# Fitting a nanobody to a putative pre-16S rRNA nuclease

The nanobody covers a largely helical surface on the putative pre-16S rRNA nuclease of Berkelbacteria bacterium. One helix displays acidic side chains among nonpolar ones, a neighboring helix adds a lysine and a leucine, and loops border the patch.

Target sequence: MSKLGLDIGEKRVGVAVNPTGELILELPTINYQSLAGLIEQLGLLVDEYRINQIVVGRPRAGGQLAAMLPSLVEKLNGVELIQLNESLTTKEAERQLSAEGRPGDSDARAAKIILEQYLNTQLHD

Starting nanobody: QVQLQESGGGLVQPGGSLRLSCAASGSTDFLHRVGWYRQPPGKQREWVATIFGNGFTVYADSVKGRFAISRDNAKNTVYLQMNDLKPEDTAVYYCNARRFGESSWGQGTQVTVSS

The predicted pose of the binder on its target:
């Protein structure tokens, strides 16, 4: 089933989706003013892509949103939250975009990297 | 497919109250998310409030504490109780229901708050 990758920031959330197989699509970054607004927008994505898993990077010094995310995802019903302990994805996203010589959204690229890391852990099963 | 019909709009003075209804028909009841949105004159549609399938509710900051969203499963209806109405609440109000990749909108109901 489909997976959503999130790179959680204080006012911005990078988004990528794995709708099937190994395909990962970078989606527009969510700019949010409130937790209520963010969960509403996540609900829209869950419905559109029929998401059953949300995968996040979890830095050790996460913000208030990172701490509240498990309870918020529970409200979406039928969506499992997967939290990765790796926190280096933003630097890697910036490196990849620079190497490609393209303007790009480093938040969305970081979300893509998060999904890639998770999918790689599933290959050993 | 779920089909939606809004009702309960009208003209009200500032400080007044209205109760909007969003009645569902066609398919099964509200199993998923139902949201209220509004489009003020000359502006883009904006989110107001959402009730999720498990009963959890969330509100936009501009209406928090004044509006209350609720659901009556027996009538397949979602309500928006609007209290302490202000001129900036003037808009066409729409309900939206979602179900596994499908989305339905109502036709809208006009709310006008004038002095």
């Amino acid at each position: 089933m489909s997976k959503l990758g999130l790179d959680i920031g204080e006012k911005r959330v990078g988004v990528a989706v794995n709708p099937t197989g190994e395909l990962i699509l970078e989606l527009p970054t969510i700019n949010y003013q409130s937790l209520a607004g963010l969960i509403e927008q996540l609900g829209l994505l869950v419905d559109e892509y029929r998401i059953n898993q949300i995968v996040v990077g979890r830095p050790r010094a996460g913000g208030q949103l990172a701490a509240m995310l498990p309870s918020l995802v529970e409200k979406l019903n039928g969506v499992e939250l997967i939290q990765l302990n790796e926190s280096l994805t933003t630097k890697e996203a910036e490196r990849q975009l620079s190497a490609e010589g393209r303007p790009g959204d480093s938040d969305a690229r970081a979300a893509k990297i998060i999904l890639e890391q998770y999918l790689n852990t599933q290959l050993h099963d | 497919q779920v089909q939606l019909q809004e009702s309960g709009g009208g003209l009200v003075q500032p400080g007044g109250s209205l109760r909007l209804s969003c009645a569902a028909s066609g398919s099964t009841d509200f199993l998923h998310r139902v949201g209220w949105y509004r489009q003020p004159p000359g502006k883009q549609r904006e989110w107001v409030a959402t009730i999720f399938g498990n009963g959890f509710t969330v509100y936009a900051d501009s209406v928090k504490g004044r509006f209350a969203i609720s659901r009556d499963n027996a009538k397949n209806t979602v309500y928006l109780q609007m209290n302490d109405l202000k001129p900036e609440d003037t808009a066409v109000y729409y309900c939206n229901a979602r179900r596994f990749g499908e989305s339905s909108w109502g036709q809208g109901t006009q709310v006008t708050v004038s002095s």

Initially, the binder's framework and CDR2 meet target Ala36, Gly37, Ile39 and Glu40, with CDR2 also reaching Lys75 and Leu76. CDR1 and CDR3 converge on target Asp47, and CDR3 also covers Leu44. Numbering is sequential along each chain and follows no antibody scheme.

All structures and outcomes here come from computational prediction and assessment of the interface, not from measurement. Each candidate carries mutations in the binder and is compared with the working design, the best one so far.

## 1. Arg33Trp + Phe56Leu

With Arg33Trp + Phe56Leu, the modelled interface deteriorates. In the working design, Arg33 in CDR1 forms a salt bridge with target Asp47, and Phe56 in CDR2 rests against target Lys75. The candidate gives up a charge at one position and an aromatic ring at the other. It cannot be placed reliably on the target, so its new contacts are unknown, and either mutation could be responsible.

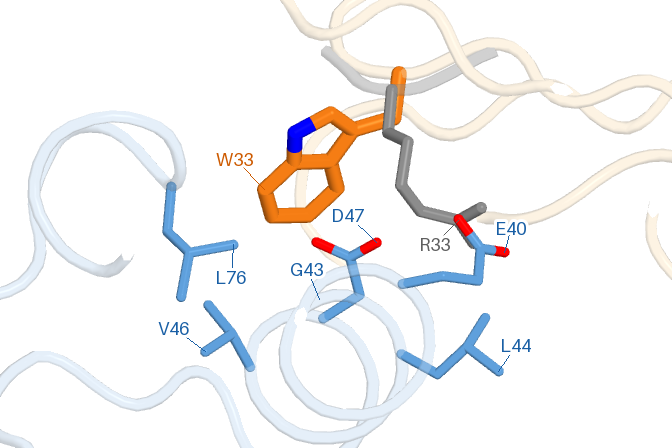
Arg33Trp, laid onto the earlier pose, with the old side chain gray, the new one orange and target residues including Glu40, Leu44 and Asp47 blue. Dashes in these pictures mark polar contacts in a single prediction; some don't hold up in repeat predictions, and the text doesn't count them.

## 2. Arg98Trp

Arg98Trp is computed to be unfavorable. This CDR3 arginine lies against target Leu44, a reminder that its long carbon stem can serve as packing surface. The tryptophan's placement is uncertain, but a rigid, uncharged ring may suit this acidic neighborhood less well than a flexible cation.

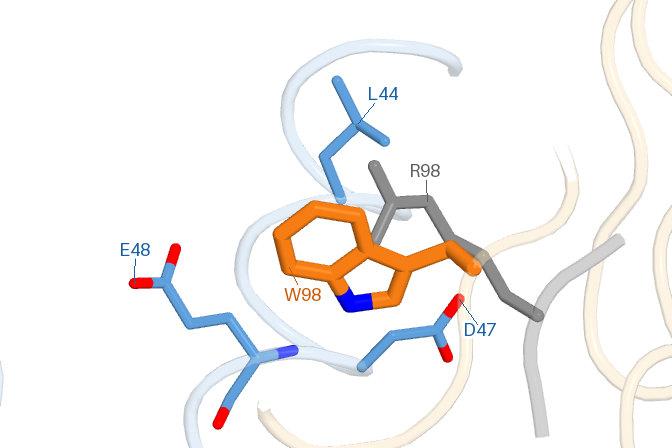
Arg98Trp beside target Leu44, Asp47 and Glu48.

## 3. Phe56Arg

Predicted affinity falls with Phe56Arg. The binder's phenylalanine offers a flat, nonpolar face to target Lys75. Arginine would bring a positive charge toward that lysine, a plausible cost, although the model yields no dependable contacts to confirm it.

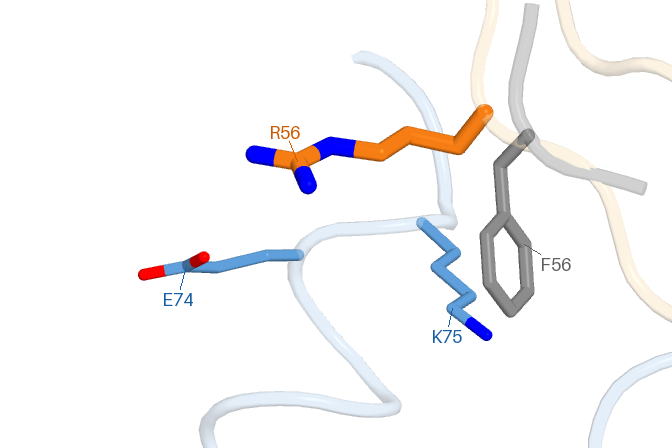
Phe56Arg with target Glu74 and Lys75.

## 4. Thr50Tyr

Thr50Tyr brings a predicted loss. Thr50, in CDR2, hydrogen-bonds to target Glu40. Tyrosine also has a hydroxyl, but carries it much farther from the backbone and may overshoot the glutamate. How this candidate sits is unresolved.

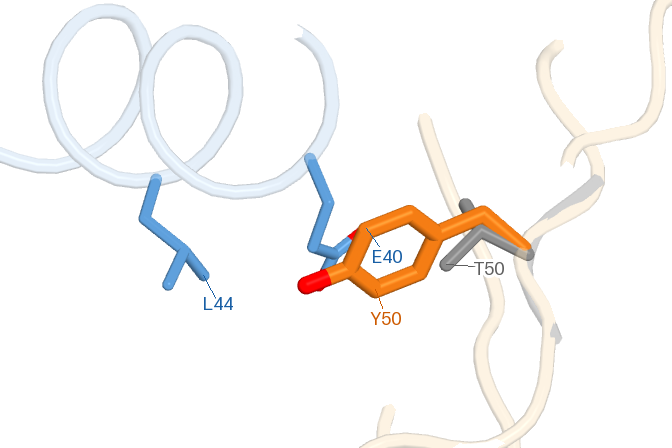
Thr50Tyr, laid onto the earlier pose, near target Glu40 and Leu44.

## 5. Thr50Ser + Gly101Leu

Computed binding goes down for Thr50Ser + Gly101Leu. Serine could in principle keep the bond to target Glu40, though it lacks threonine's methyl group. Gly101 in CDR3 makes a backbone-to-backbone hydrogen bond with target Asp47, a close approach that leucine might obstruct. No trustworthy arrangement emerges, and the two effects cannot be separated.

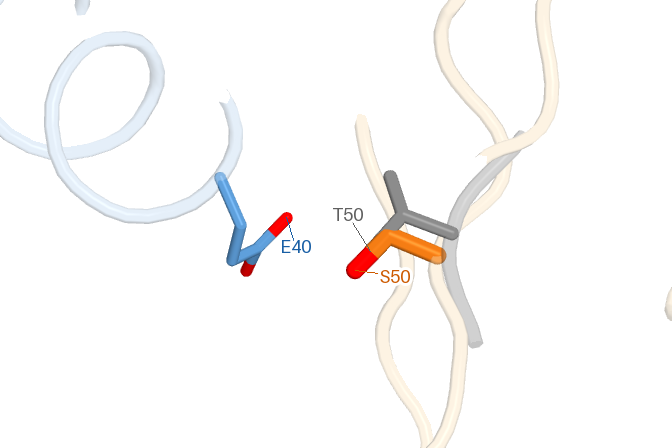
Thr50Ser next to target Glu40.

## 6. Val58Ile

With Val58Ile, the modelled interface improves. Valine at this CDR2 position touches target Ala36 and Ile39, whereas isoleucine, one carbon larger, lies against Ile39 and Glu40.

Contacts shift elsewhere too. Binder Arg33 trades its salt bridge with target Asp47 for a hydrogen bond to the Glu40 backbone, the backbones of binder Phe100 and Gly101 gain bonds to Asp47, and binder Trp47 leaves target Gly37. A little extra nonpolar bulk seems to reseat the nanobody along the helix. Val58Ile enters the working design.

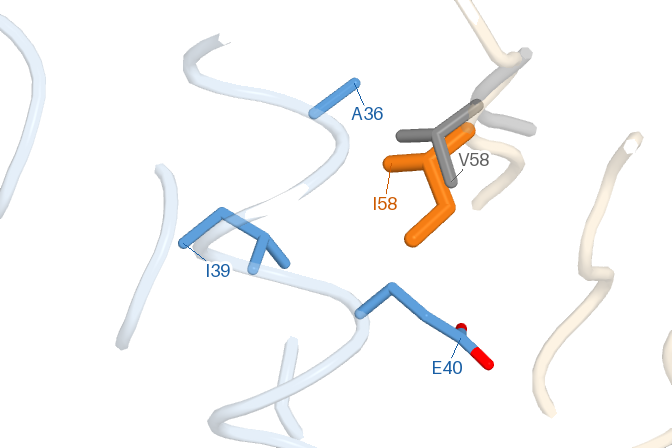
Val58Ile among target Ala36, Ile39 and Glu40.

## 7. Gly101Glu

Gly101Glu lowers predicted affinity. The glycine's backbone bonds to target Asp47, so glutamate would introduce a negative charge near another. Repulsion or the loss of glycine's backbone freedom could explain the result, but the new geometry is too uncertain to say which.

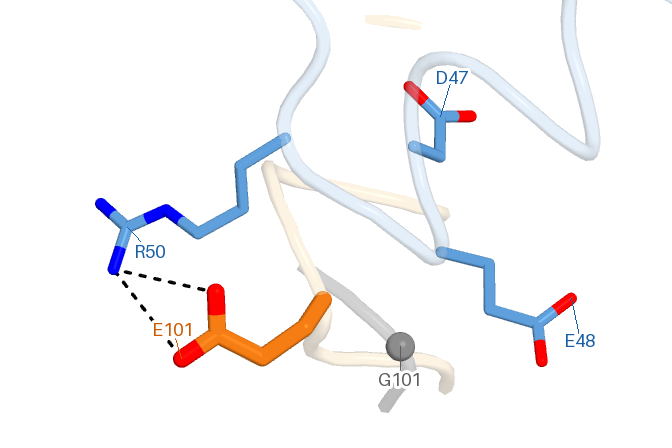
Gly101Glu near target Asp47, Glu48 and Arg50.

## 8. Phe56Pro + Arg99Lys

The pair Phe56Pro + Arg99Lys is computed to be unfavorable. Proline removes the aromatic ring resting on target Lys75 and constrains the CDR2 backbone, while Arg99 in CDR3 only grazes target Asp47. That makes proline the likelier cause, though it is not tested alone and the candidate has no well-defined position on the target.

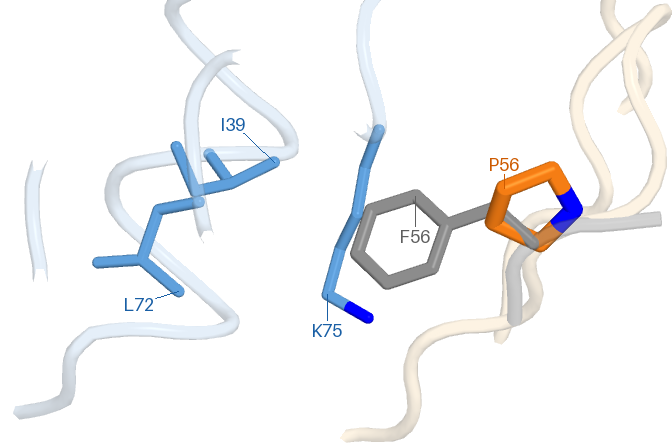
Phe56Pro with target Ile39, Leu72 and Lys75.

## 9. Phe52Trp + Arg98Lys

Phe52Trp + Arg98Lys leaves computed binding essentially unchanged. In CDR2, tryptophan covers target Leu76 as phenylalanine does. Lys98 keeps the contact with target Leu44 but lacks the salt bridge that Arg98 makes to target Asp47, and binder Arg33 loses its bond to the target's Glu40 backbone. Both mutations may be tolerated, or their effects may cancel. Neither is carried forward from this candidate.

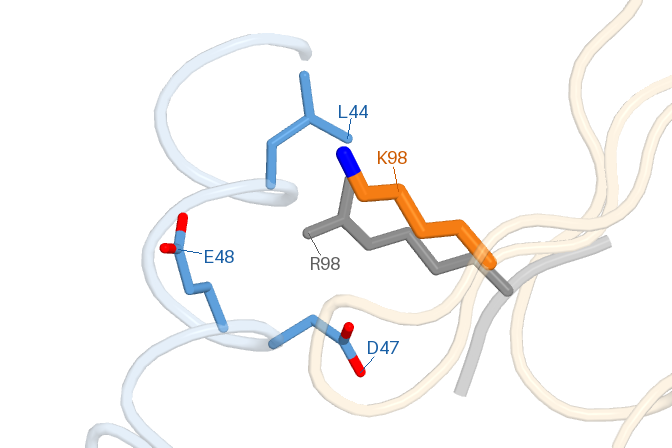
Arg98Lys beside target Leu44, Asp47 and Glu48.

## 10. Ile58Ala + Gly101Ser

Ile58Ala + Gly101Ser produces a large predicted loss. Alanine removes most of the side chain that meets target Ile39 and Glu40, and serine alters the glycine whose backbone bonds to target Asp47. Disturbing both ends of the helical contact may be why the model cannot settle on a placement, but each mutation's share is unknown.

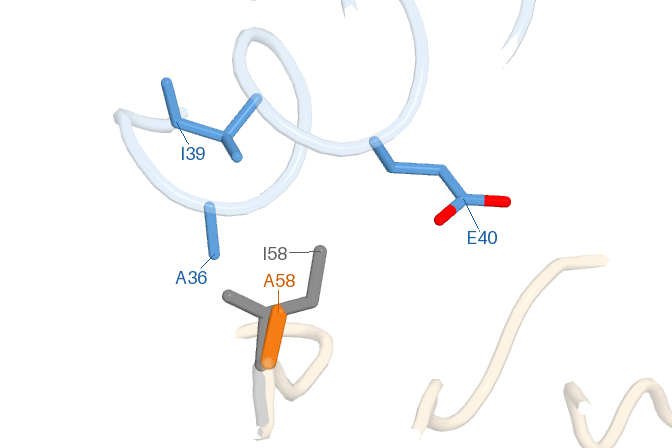
Ile58Ala, laid onto the earlier pose, with target Ala36, Ile39 and Glu40.

## 11. Arg33Lys + Phe56Tyr

Predicted affinity falls sharply with Arg33Lys + Phe56Tyr. Binder Arg33 now bonds to the backbone of target Glu40, pairs with its charge and leans on Leu44. Lysine keeps the charge without arginine's branched hydrogen-bonding head, and tyrosine adds a hydroxyl to the ring on target Lys75. Both changes look conservative, and without reliable new contacts the size of the loss is unexplained.

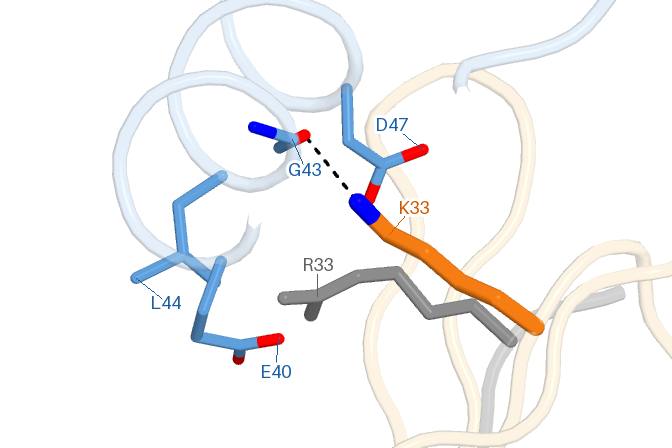
Arg33Lys near target Glu40, Gly43, Leu44 and Asp47.

## 12. Phe52Leu + Phe100Arg

Computed binding goes up for Phe52Leu + Phe100Arg. Leucine preserves the nonpolar contact with target Leu76. In CDR3, Arg100 keeps the backbone bond to target Asp47 and the packing against target Arg50, despite bringing like charges together. Binder Ile58 moves from target Ile39 and Glu40 to Ala36, and binder Tyr37 loses its bond to Glu40.

These shifts do not readily explain a gain. In the resulting design, however, Arg100 also hydrogen-bonds to the backbone of target Arg50, Ile51 and Gly78, which may outweigh the repulsion. Neither mutation is isolated, and both join the working design.

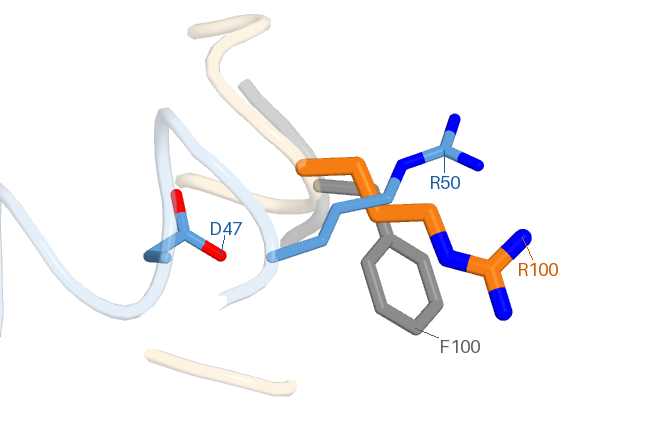
Phe100Arg with target Asp47 and Arg50.

## 13. Leu52Trp

The modelled interface deteriorates with Leu52Trp. Either side chain reaches target Leu76. Binder Tyr37 and Trp47 gain hydrogen bonds to target Glu40, binder Ile58 shifts from target Ala36 to Ile39, and binder Arg33 loses its packing on target Gly43. The larger ring may be awkward to accommodate among its present neighbors, although the contacts give no clear cause. Leucine stays.

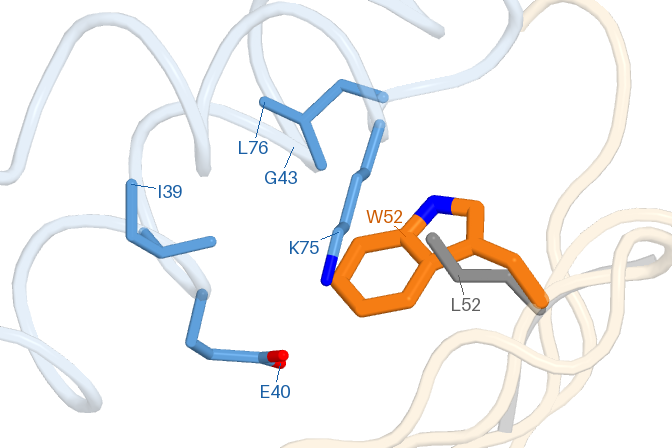
Leu52Trp amid target Ile39, Glu40, Gly43, Lys75 and Leu76.

## 14. Leu31Ser

Leu31Ser is computed to be strongly unfavorable. This CDR1 leucine has no persistent contact with the target, and the serine variant cannot be positioned with confidence, so contacts do not explain the result. Leucine may support the loop's own shape in a way that a small polar residue cannot.

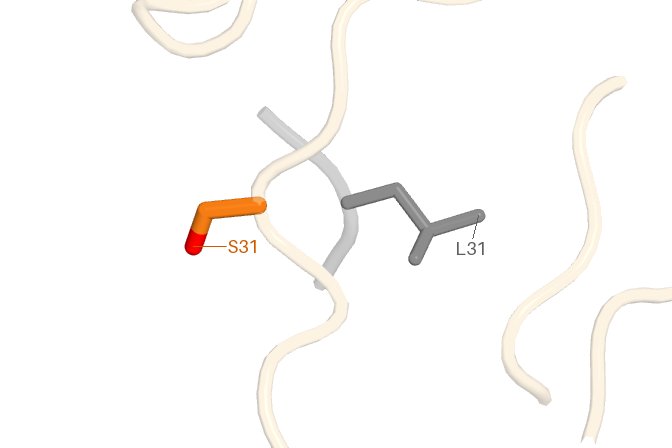
Leu31Ser, with no target residue close enough to be drawn.

## 15. Asn54Gln + Arg99Thr

For Asn54Gln + Arg99Thr, computed binding goes down steeply. Asn54 in CDR2 hydrogen-bonds to the backbone of target Lys75, and glutamine's extra carbon could spoil that spacing. Arg99 merely brushes target Asp47, but a branched threonine might alter CDR3's shape. Both ideas remain conjecture because the new complex is poorly defined.

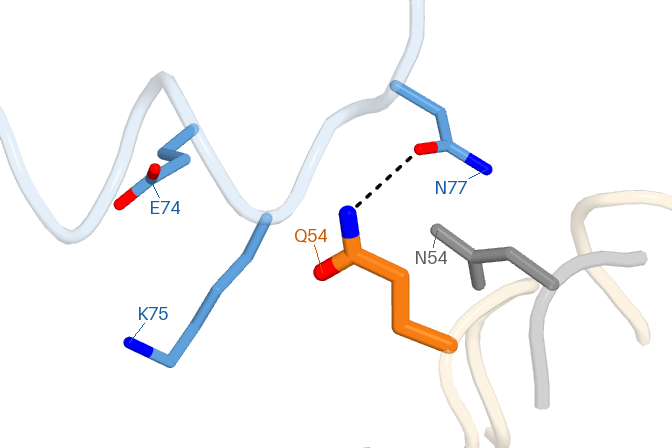
Asn54Gln beside target Glu74, Lys75 and Asn77.

## 16. Thr50Val + Phe56Ile

Thr50Val + Phe56Ile gives a large predicted loss. Thr50 both touches and hydrogen-bonds to target Glu40, and valine has nearly the same shape without the hydroxyl. Isoleucine replaces the flat ring on target Lys75 with a branched chain. Either change could be costly, and no credible placement is available to distinguish them.

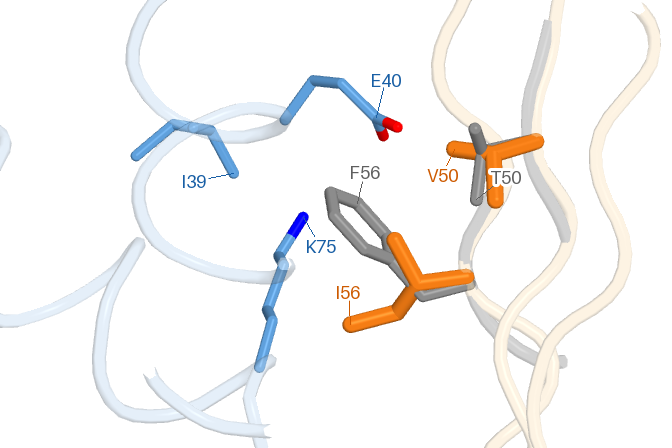
Thr50Val + Phe56Ile, laid onto the earlier pose, with target Ile39, Glu40 and Lys75.

## 17. Arg33Asn + Asn54Trp

With Arg33Asn + Asn54Trp, predicted affinity falls. Asn33 gives up arginine's bonds to target Glu40, stays against Leu44 and bonds to Asp47. Trp54 exchanges the bond to the target's Lys75 backbone for packing across Gly43, Asp47, Leu76 and Asn77. Binder Trp47 and Leu52 gain packing as well.

In CDR3, however, Arg100 and Gly101 lose backbone bonds to target Asp47, and Arg100 comes away from target Arg50. The added packing apparently fails to compensate for what is displaced.

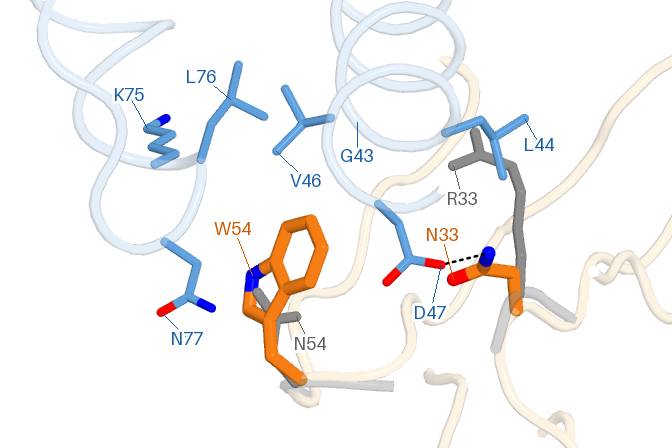
Arg33Asn + Asn54Trp, with the old binder laid onto the new pose, near target Gly43, Leu44, Asp47, Leu76 and Asn77.

## 18. Arg33Thr + Leu52Trp

Arg33Thr + Leu52Trp brings a predicted gain. Threonine abandons arginine's contacts with target Glu40, Gly43 and Leu44 and only skims Asp47, while Trp52 keeps the contact with target Leu76. Binder Tyr37 regains its bond to target Glu40, and binder Trp47 and Ile58 pick up target Gly37 and Ile39, respectively. Binder Arg100 and Gly101 lose backbone bonds to target Asp47, but Arg100's charge no longer crowds target Arg50.

Leu52Trp alone is unfavorable in candidate 13, made from the same working design, so Arg33Thr makes the difference when tryptophan is present. A shorter residue at 33 may let the large ring settle, although threonine is never tested without it. Both mutations are carried forward.

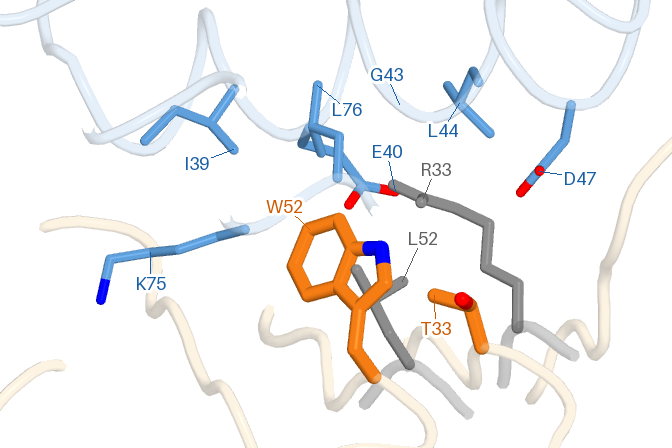
Arg33Thr + Leu52Trp among target Glu40, Gly43, Leu44, Asp47 and Leu76.

## 19. Arg99Tyr + Arg100Lys

The modelled interface deteriorates with Arg99Tyr + Arg100Lys. Tyr99 loses arginine's glancing contact with target Asp47 and finds no lasting replacement. Arg100 bonds to the backbone of target Arg50, Ile51 and Gly78, whereas Lys100 has only a backbone hydrogen bond to Arg50. Lysine probably cannot span these loops as arginine's broad head does, though the tyrosine may contribute to the loss. The working design stands.

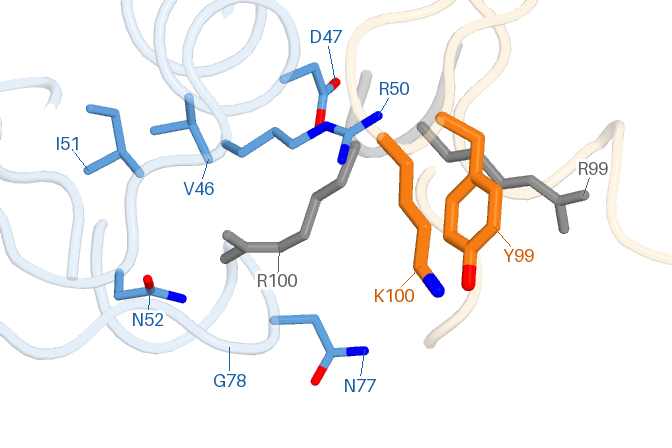
Arg99Tyr + Arg100Lys near target Asp47, Arg50, Ile51 and Gly78.

## The resulting design

The best design overall is candidate 18, which differs from the start by Arg33Thr + Phe52Trp + Val58Ile + Phe100Arg. Its computed binding is far better than the starting nanobody's, and its interface is predicted with moderate confidence.

Final sequence: QVQLQESGGGLVQPGGSLRLSCAASGSTDFLHTVGWYRQPPGKQREWVATIWGNGFTIYADSVKGRFAISRDNAKNTVYLQMNDLKPEDTAVYYCNARRRGESSWGQGTQVTVSS

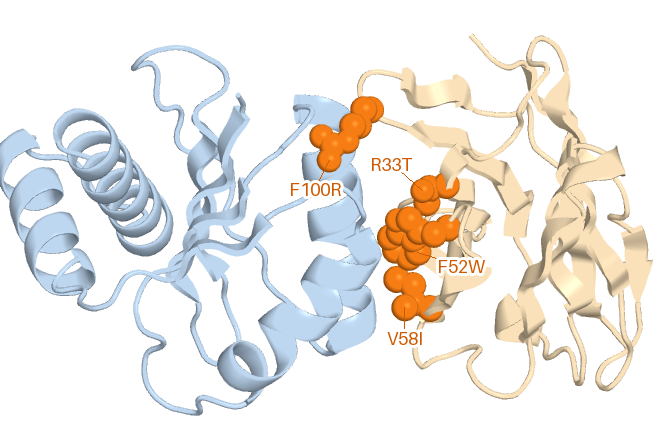
The whole final complex, with the target pale blue, the binder pale orange and side chains that differ from the start as orange spheres.

## What this target wants from a binder

The predictions favor polar partners for the target's acidic helix. Binder Tyr37 and Thr50 offer hydroxyls to target Glu40, while binder Arg98 forms salt bridges with target Glu40 and Asp47 and covers Leu44. Glycine at binder position 101 retains its backbone-to-backbone bond with Asp47, and arginine at 100 engages the backbone of the neighboring target loops.

Around these, the models favor nonpolar packing: binder Trp47 over target Ala36, Gly37 and Glu40, isoleucine at 58 against target Ala36, Ile39 and Glu40, and phenylalanine at 56 on target Lys75. Target Leu76 accepts several hydrophobic partners at binder position 52, with tryptophan faring best when paired with a small threonine at 33.

The predictions argue against tyrosine at binder position 50, arginine at 56, tryptophan at 98, glutamate at 101 and serine in place of Leu31, even though that leucine makes no steady contact. Keeping Asn54 and avoiding a small residue at 58 also look prudent, although that evidence comes only from paired mutations.